The binder, an antibody Fv, covers a patch of strands and neighbouring loops on a MoaD/ThiS family protein from Streptomyces. All structures and binding changes here are computed, not measured. Numbering is sequential along each chain.

Target: MPPDVHVVVPEFLFGGHLLSGNGEPVNAADLEQLRTLLNLRHSPAAARLWDESGTVRRNVIVVRNGELVPRTEHALLRFDDGDEIEFVLQFAGG

Starting design: VH: QVQLQQSDAELVKPGASVKISCKASGYPFTFSHIHWVKQKPEQGLEWIGYIKVAKDSTKYNEKFKGKATLTADKSSSTAYMQLNSLTSEDSAVYFCKMSVRQYWGQGTTLTVSS VL: DIVMTQSQKFMSTSLGNRVSVTCKASQNIGYSLAWFQQKPGQSPKTLIYSAFIRNSGVPDRFTGSGSGTDFTLTINNVQSEDLAEYFCQQSKSNPYTFGGGTKLEIK

Backbone model:
């Protein structure tokens, strides 16, 4: 069974959708599974998190339990039950 | 929107125990990671530990093992820190902090007086 | 234990100036560094986490930079409400240690 994780996204990227507020629970073991489920649930807004190859967009940072996950580690990242996964835009803004 | 409301200041005698509470609102408590921090006026800040509420798993600064016990109650959205065998060295302000949403409680002042 | 050093305990500046608060880790901590602001009589407020990610609601005149062992919090266009003490904290290795703090005074 995939881990239960809580996912939070930038509010202005999602225009105030439920996912952008307090986030939502998702059963996913890694970024690939998370992408698939978020795209299924929140098309087309969730597609803004990924590039054409399905990789996290370069202006999006992945933060796990308050810690930045370097891009070089994204492919090997595996989630645990109770993880908080935050997607953060890397440009200036309020 | 996110708030961490801590229990009131405590005045206790050496050797007693105290249980400080941290009630969360505005964020799903089950997915919260609650850290606890000690601050003495002249000695700065010390990290005590955290609790990951979903799995009720804890991690402690070795310095505080045996001194502090971290728990959480999902039904009341409240995290707790119990401090045992109190001495004057335990007099401090104690904060709870939520990791991802980066919010701090208002602090609870503990005074251990003989 | 990873020692976090803030070499300047006090800094003084004028409104509108740019000030930099530094924090040095005794070991490589990658980006696992947060900056907090604490005003007199108040609880800390998280300004920056993961070395450079600005927390929600924090003015963009606060920026974090650095990685590894040397980190900087830069405050541009200093305002009167920036009178506070600033702390760094590493979250790479247990125990998650804090720097000693830097008090910023506004002339």
């Amino acid at each position: 069974m995939p881990p239960d994780v809580h996912v939070v996204v930038p509010e202005f990227l999602f225009g105030g959708h439920l996912l952008s507020g307090n986030g939502e629970p998702v059963n996913a073991a890694d970024l690939e599974q998370l992408r698939t489920l978020l795209n299924l649930r929140h098309s087309p807004a969730a597609a803004r998190l990924w590039d054409e190859s399905g990789t996290v967009r370069r202006n999006v940072i992945v933060v796990r339990n308050g810690e930045l996950v370097p891009r070089t580690e994204h492919a090997l990242l595996r989630f645990d039950d109770g993880d908080e996964i935050e997607f953060v835009l890397q440009f200036a803004g309020g | 929107q996110v708030q961490l409301q801590q229990s009131d200041a405590e005045l206790v005698k050496p050797g007693a125990s105290v249980k400080i509470s941290c009630k969360a609102s505005g964020y799903p408590f089950t997915f919260s990671h609650i850290h606890w921090v000690k601050q003495k006026p002249e000695q700065g800040l010390e990290w005590i530990g955290y609790i990951k509420v979903a799995k009720d798993s804890t991690k402690y600064n070795e310095k505080f093992k045996g001194k502090a016990t971290l728990t959480a109650d999902k039904s009341s959205s409240t995290a707790y820190m119990q401090l045992n065998s109190l001495t004057s060295e335990d007099s401090a302000v104690y904060f709870c902090k939520m990791s991802v949403r980066q919010y701090w409680g208002q602090g609870t002042t503990l005074t251990v007086s003989s | 234990d990873i020692v976090m050093t803030q070499s300047q305990k006090f800094m003084s500046t004028s409104l509108g100036n740019r000030v930099s608060v530094t924090c040095k880790a005794s070991q490589n901590i990658g980006y696992s560094l947060a900056w907090f602001q604490q005003k007199p009589g108040q609880s800390p407020k998280t300004l920056i986490y993961s070395a450079f990610i600005r927390n929600s609601g924090v003015p963009d005149r606060f920026t974090g930079s650095g990685s590894g062992t040397d980190f900087t919090l830069t405050i541009n266009n200093v305002q009167s409400e920036d009178l506070a003490e600033y702390f760094c904290q590493q979250s790479k290795s247990n125990p998650y240690t804090f720097g000693g703090g830097t008090k910023l005074e506004i002339k």

Each variant is built on and compared with the template, the best design so far.

## Variant 1

Heavy-chain P28M and H33K replace residues touching target His6 and Asn65/Gly82, respectively. Light-chain S50R replaces a serine hydrogen-bonded to the target's Gly66 and Leu68 backbone. Predicted affinity falls sharply, and no reliable binding mode emerges. Arginine may be too long to sit so near the backbone.

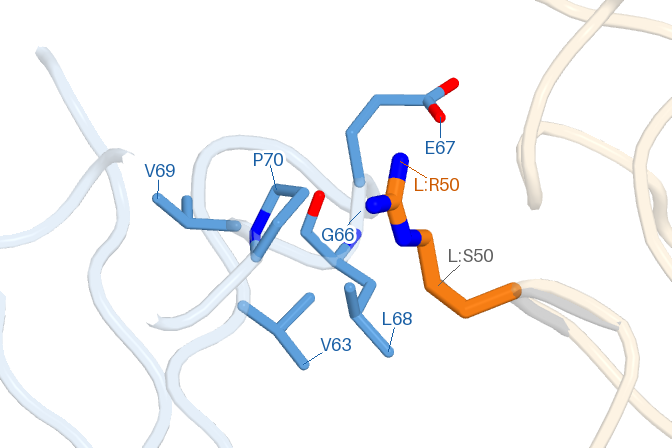
Light-chain S50R overlaid on the template's pose near target Gly66 and Leu68, with the old side chain gray, the new orange and target residues blue. Each close-up shows one of several predicted models, with close polar atoms joined by dashes; the description keeps to bonds found in a majority of the models.

## Variant 2

Heavy-chain F31P replaces a ring lying against target Val5, His6 and Pro25. Light-chain S32G removes a hydrogen bond to target Glu67, while light-chain R54S changes a residue without steady contact. The modelled complex is strongly destabilized and its pose uncertain, plausibly because both packing and polar contact are sacrificed.

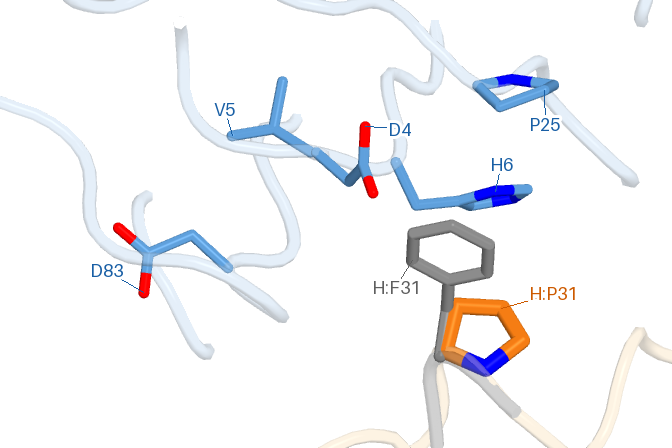
Heavy-chain F31P near target Val5, His6 and Pro25.

## Variant 3

Heavy-chain Y27R replaces a tyrosine that rests against and hydrogen-bonds to target Glu84, and light-chain S50R again replaces the backbone-binding serine. Predicted affinity goes far down, with no dependable pose. Arginine could complement Glu84, but any benefit may be masked by crowding at light-chain 50.

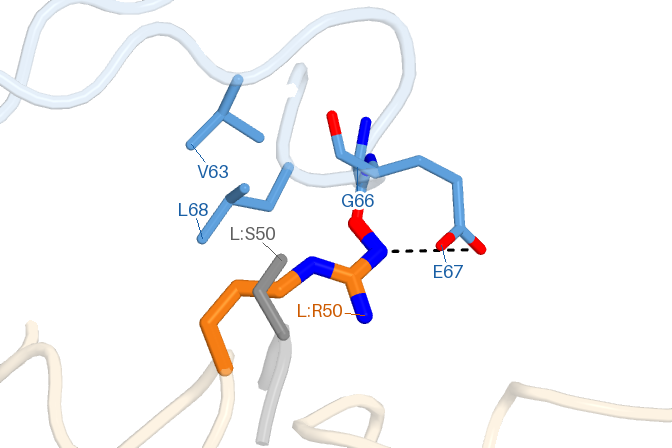
Light-chain S50R near target Gly66, Glu67 and Leu68.

## Variant 4

Heavy-chain V100Y enlarges a residue nestled against target Asn65 and Glu84. Light-chain Y49N replaces a framework tyrosine contacting target Val63 and Glu86, and light-chain S50T adds a methyl to the backbone-binding serine. This variant is predicted to associate far less readily, and its placement is unresolved. Added bulk and the lost ring are both plausible causes.

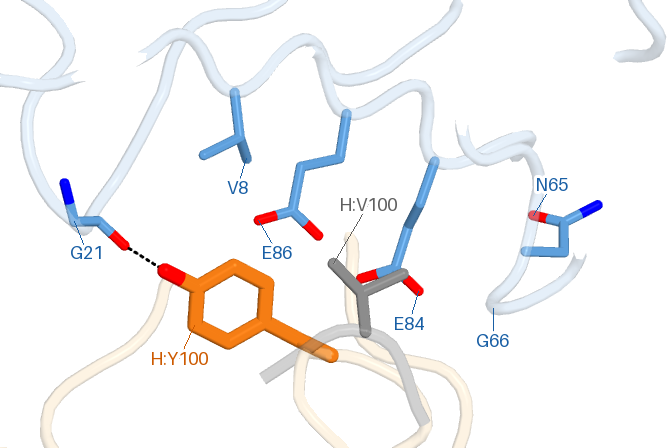
Heavy-chain V100Y near target Asn65, Glu84 and Glu86.

## Variant 5

Heavy-chain Y27T shortens the partner of target Glu84, and heavy-chain F31H puts a polar ring where phenylalanine meets target Val5, His6 and Pro25. Predicted affinity falls. Thr27 makes no steady contact, while His31 trades target Val5 for a hydrogen bond to Asp4. Heavy-chain His33 picks up Glu84, but that apparently cannot offset the losses.

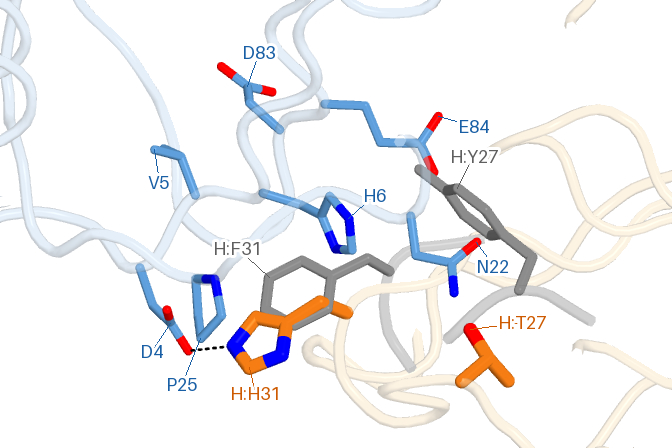
Heavy-chain F31H and Y27T near target Asp4, His6 and Glu84.

## Variant 6

Heavy-chain F31E puts an acid in place of the ring against target Val5 and His6, and light-chain S91N alters a hydrogen-bond partner of target Glu67. The computed complex is greatly destabilized, with no trustworthy pose. Repulsion from target Asp4 and Asp83 may contribute.

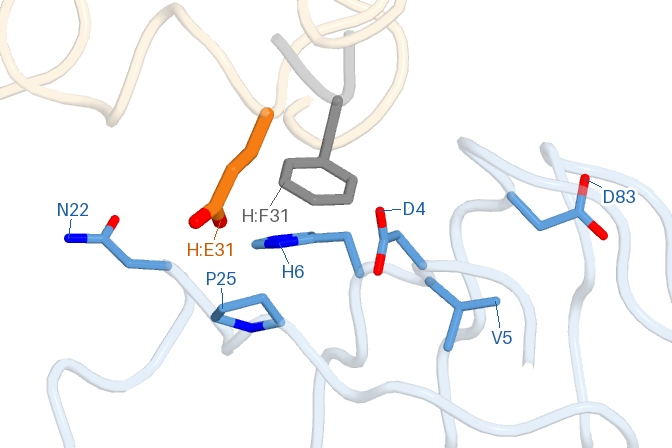
Heavy-chain F31E near target Asp4, His6 and Asp83.

## Variant 7

Heavy-chain R101T replaces an arginine grazing target Val8 and Gly21, and light-chain I53T replaces an isoleucine against target Ile61. Predicted affinity drops steeply and docking becomes uncertain. Losing a hydrophobic contact could matter, as could losing positive charge near an acidic surface.

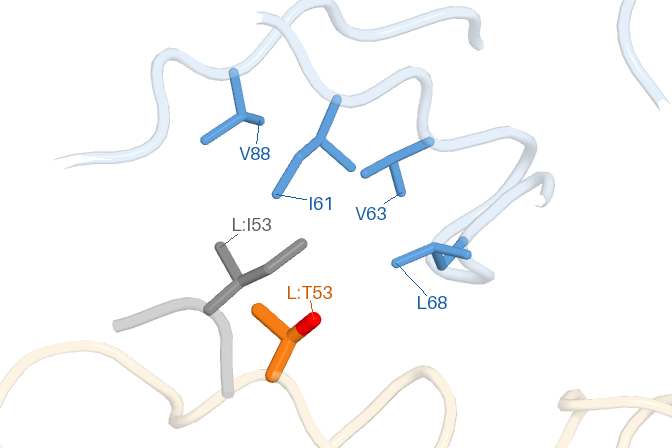
Light-chain I53T near target Ile61, Val63 and Val88.

## Variant 8

Heavy-chain Y27G and light-chain Y49I remove the tyrosines bonded to target Glu84 and Glu86, while light-chain I53L reshapes the contact with target Ile61. This variant is predicted to associate less readily. The pose shifts: Gly27 and Ile49 only brush the target, Leu53 reaches target Ile61 and Val88, and heavy-chain Lys55 pairs with target Asp4. These gains seem insufficient to replace the tyrosines.

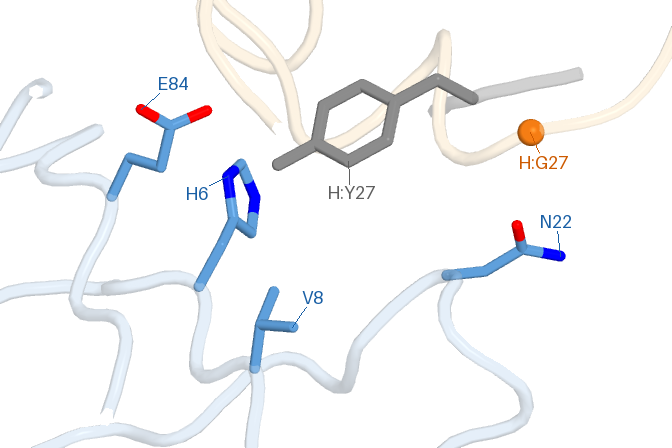
Heavy-chain Y27G near target Asn22 and Glu84.

## Variant 9

Heavy-chain G26P changes a glycine whose backbone bonds to target Asn22. Light-chain Y31V replaces a residue skimming target Leu68, and light-chain S91M removes a hydroxyl bonded to target Glu67. Predicted affinity falls steeply, leaving no credible pose. Proline may distort the loop, and methionine cannot replace the serine's hydrogen bond.

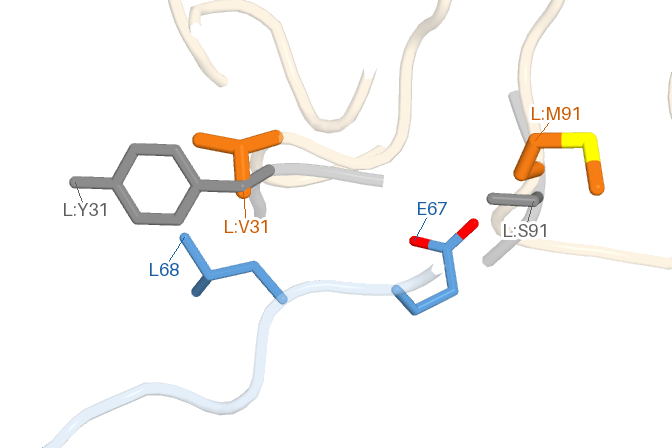
Light-chain S91M and Y31V near target Glu67 and Leu68.

## Variant 10

Heavy-chain Y27F deletes the hydroxyl from target Glu84's partner, and light-chain Y49D swaps target Glu86's partner for an acid. The modelled complex is severely destabilized and its geometry unresolved. Since variants with threonine or glycine at heavy-chain 27 suffer less, repulsion between Asp49 and Glu86 is the likelier suspect.

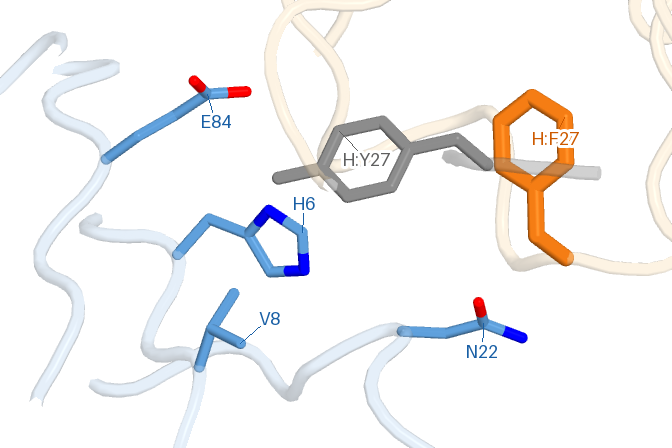
Heavy-chain Y27F near target His6 and Glu84.

## Variant 11

Heavy-chain K52R replaces a lysine just reaching target Asn65, and heavy-chain V100T adds polarity against target Asn65 and Glu84 without adding bulk. Predicted affinity goes up, and this becomes the template.

Arg52 forms a salt bridge with target Asp83 and a hydrogen bond to the Asp81 backbone, while Thr100 keeps valine's contacts. Heavy-chain Arg101 now pairs with target Glu84, although heavy-chain His33 loses its bond to target Gly82. Arginine's broad, charged tip probably suits this acidic loop, but neither substitution is tested alone.

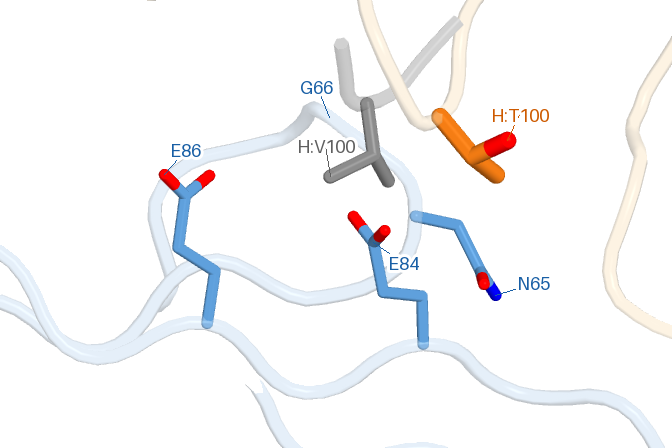
Heavy-chain V100T near target Asn65 and Glu84.

## Variant 12

Heavy-chain G26T and Y27P alter residues bonded to target Asn22 and Glu84, and light-chain S50F puts a ring where serine meets the target's Gly66 and Leu68 backbone. This variant is predicted to associate much less readily, with no settled pose. All three hydrogen-bonding sites may be disrupted.

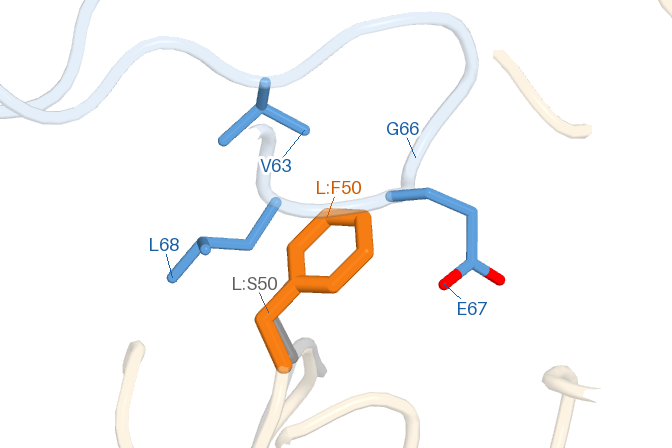
Light-chain S50F overlaid on the template's pose near target Gly66 and Leu68.

## Variant 13

Heavy-chain F31W enlarges the ring against target Val5, His6 and Gly82, and heavy-chain R101W removes the salt bridge to target Glu84. Light-chain I53R puts charge where isoleucine now touches target Val88. Predicted affinity plunges, and the binder cannot be reliably placed. Crowding and mismatched polarity are both possible.

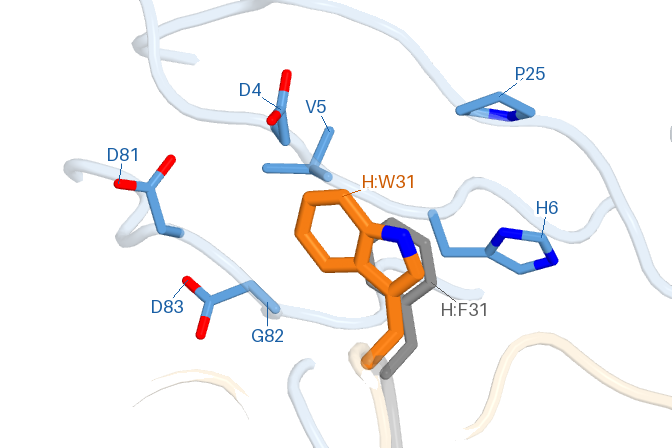
Heavy-chain F31W overlaid on the template's pose near target Val5, His6 and Gly82.

## Variant 14

Heavy-chain R52D reverses the charge facing target Asp81 and Asp83, and light-chain S32E replaces a serine bonded to target Glu67. The computed complex is heavily destabilized, without a convincing pose. Both substitutions set acid against acid, so repulsion is likely.

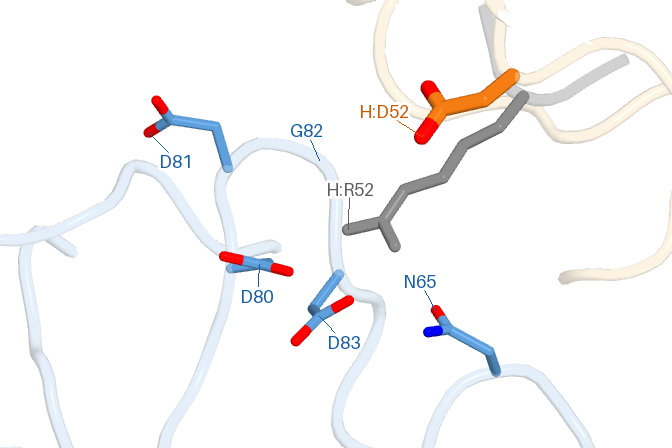
Heavy-chain R52D overlaid on the template's pose near target Asp81 and Asp83.

## Variant 15

Heavy-chain H33S and T100N change residues against target Asn65 (Thr100 also meets Glu84), while heavy-chain R52K restores lysine opposite target Asp81 and Asp83. Predicted affinity goes down. Ser33 has no steady contact, and Lys52 and Asn100 only graze the target. Lysine keeps the charge yet misses the salt bridge, suggesting that arginine's shape matters.

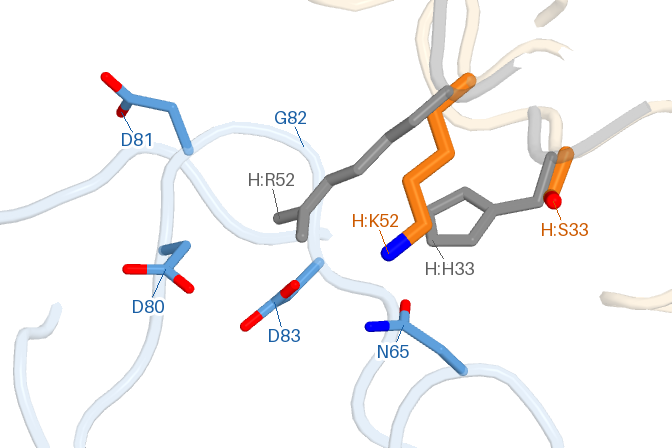
Heavy-chain R52K and H33S near target Asn65, Asp81 and Asp83.

## Variant 16

Heavy-chain T30K and S99Q lengthen residues that lightly touch target Gly82 and Asn65/Gly66, respectively. Light-chain Y96R changes a residue without steady contact. This variant is predicted to associate more readily and becomes the template.

Lys30 forms a salt bridge with target Asp4, Gln99 bonds to the target's Asn65 backbone, and heavy-chain Arg101 adds a salt bridge to target Glu86. Arg96 still makes no steady contact. Longer reach and added positive charge probably help, though the individual contributions are unknown.

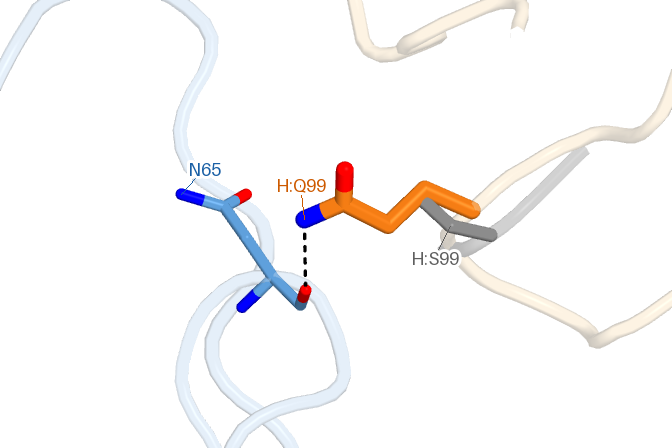
Heavy-chain S99Q beside target Asn65.

## What the target wants

The best design is variant 16, carrying heavy-chain T30K, K52R, S99Q and V100T plus light-chain Y96R. Its predicted binding is far better than the start's, with moderate confidence in the interface.

Final design: VH: QVQLQQSDAELVKPGASVKISCKASGYPFKFSHIHWVKQKPEQGLEWIGYIRVAKDSTKYNEKFKGKATLTADKSSSTAYMQLNSLTSEDSAVYFCKMQTRQYWGQGTTLTVSS VL: DIVMTQSQKFMSTSLGNRVSVTCKASQNIGYSLAWFQQKPGQSPKTLIYSAFIRNSGVPDRFTGSGSGTDFTLTINNVQSEDLAEYFCQQSKSNPRTFGGGTKLEIK

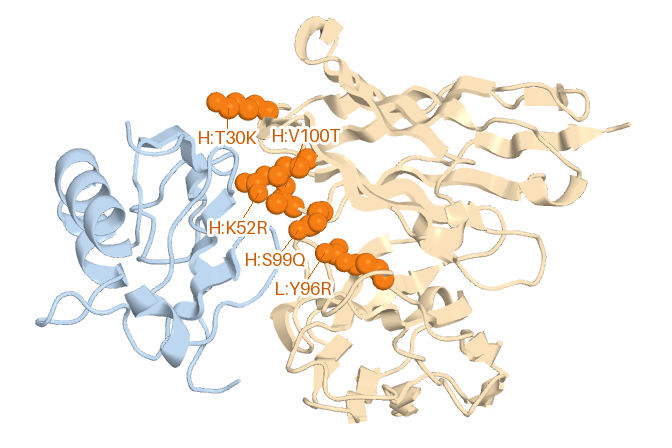
The final complex, target pale blue and binder pale orange, with side chains that differ from the start as orange spheres.

The predictions favor positive charge facing the target's acids: heavy-chain Lys30 at Asp4, Arg52 at Asp83, and Arg101 at Glu84 and Glu86. They also favor hydroxyls at the glutamates, with heavy-chain Tyr27 at Glu84, light-chain Tyr49 at Glu86, and light-chain Ser32 and Ser91 at Glu67.

Around target Asn65, the favored heavy-chain set is His33, a hydrogen-bonding Gln99 and a compact Thr100. Nonpolar packing comes from heavy-chain Pro28 and Phe31 near target His6, and light-chain Phe52 and Ile53 at target Ile61. Light-chain 50 appears to need its small serine against the target backbone.

The predictions argue against acids facing acids, extra bulk at light-chain 50, losing the contact tyrosines, and new prolines in the first heavy-chain loop. Because every substitution comes with others, these single-position preferences remain inferences.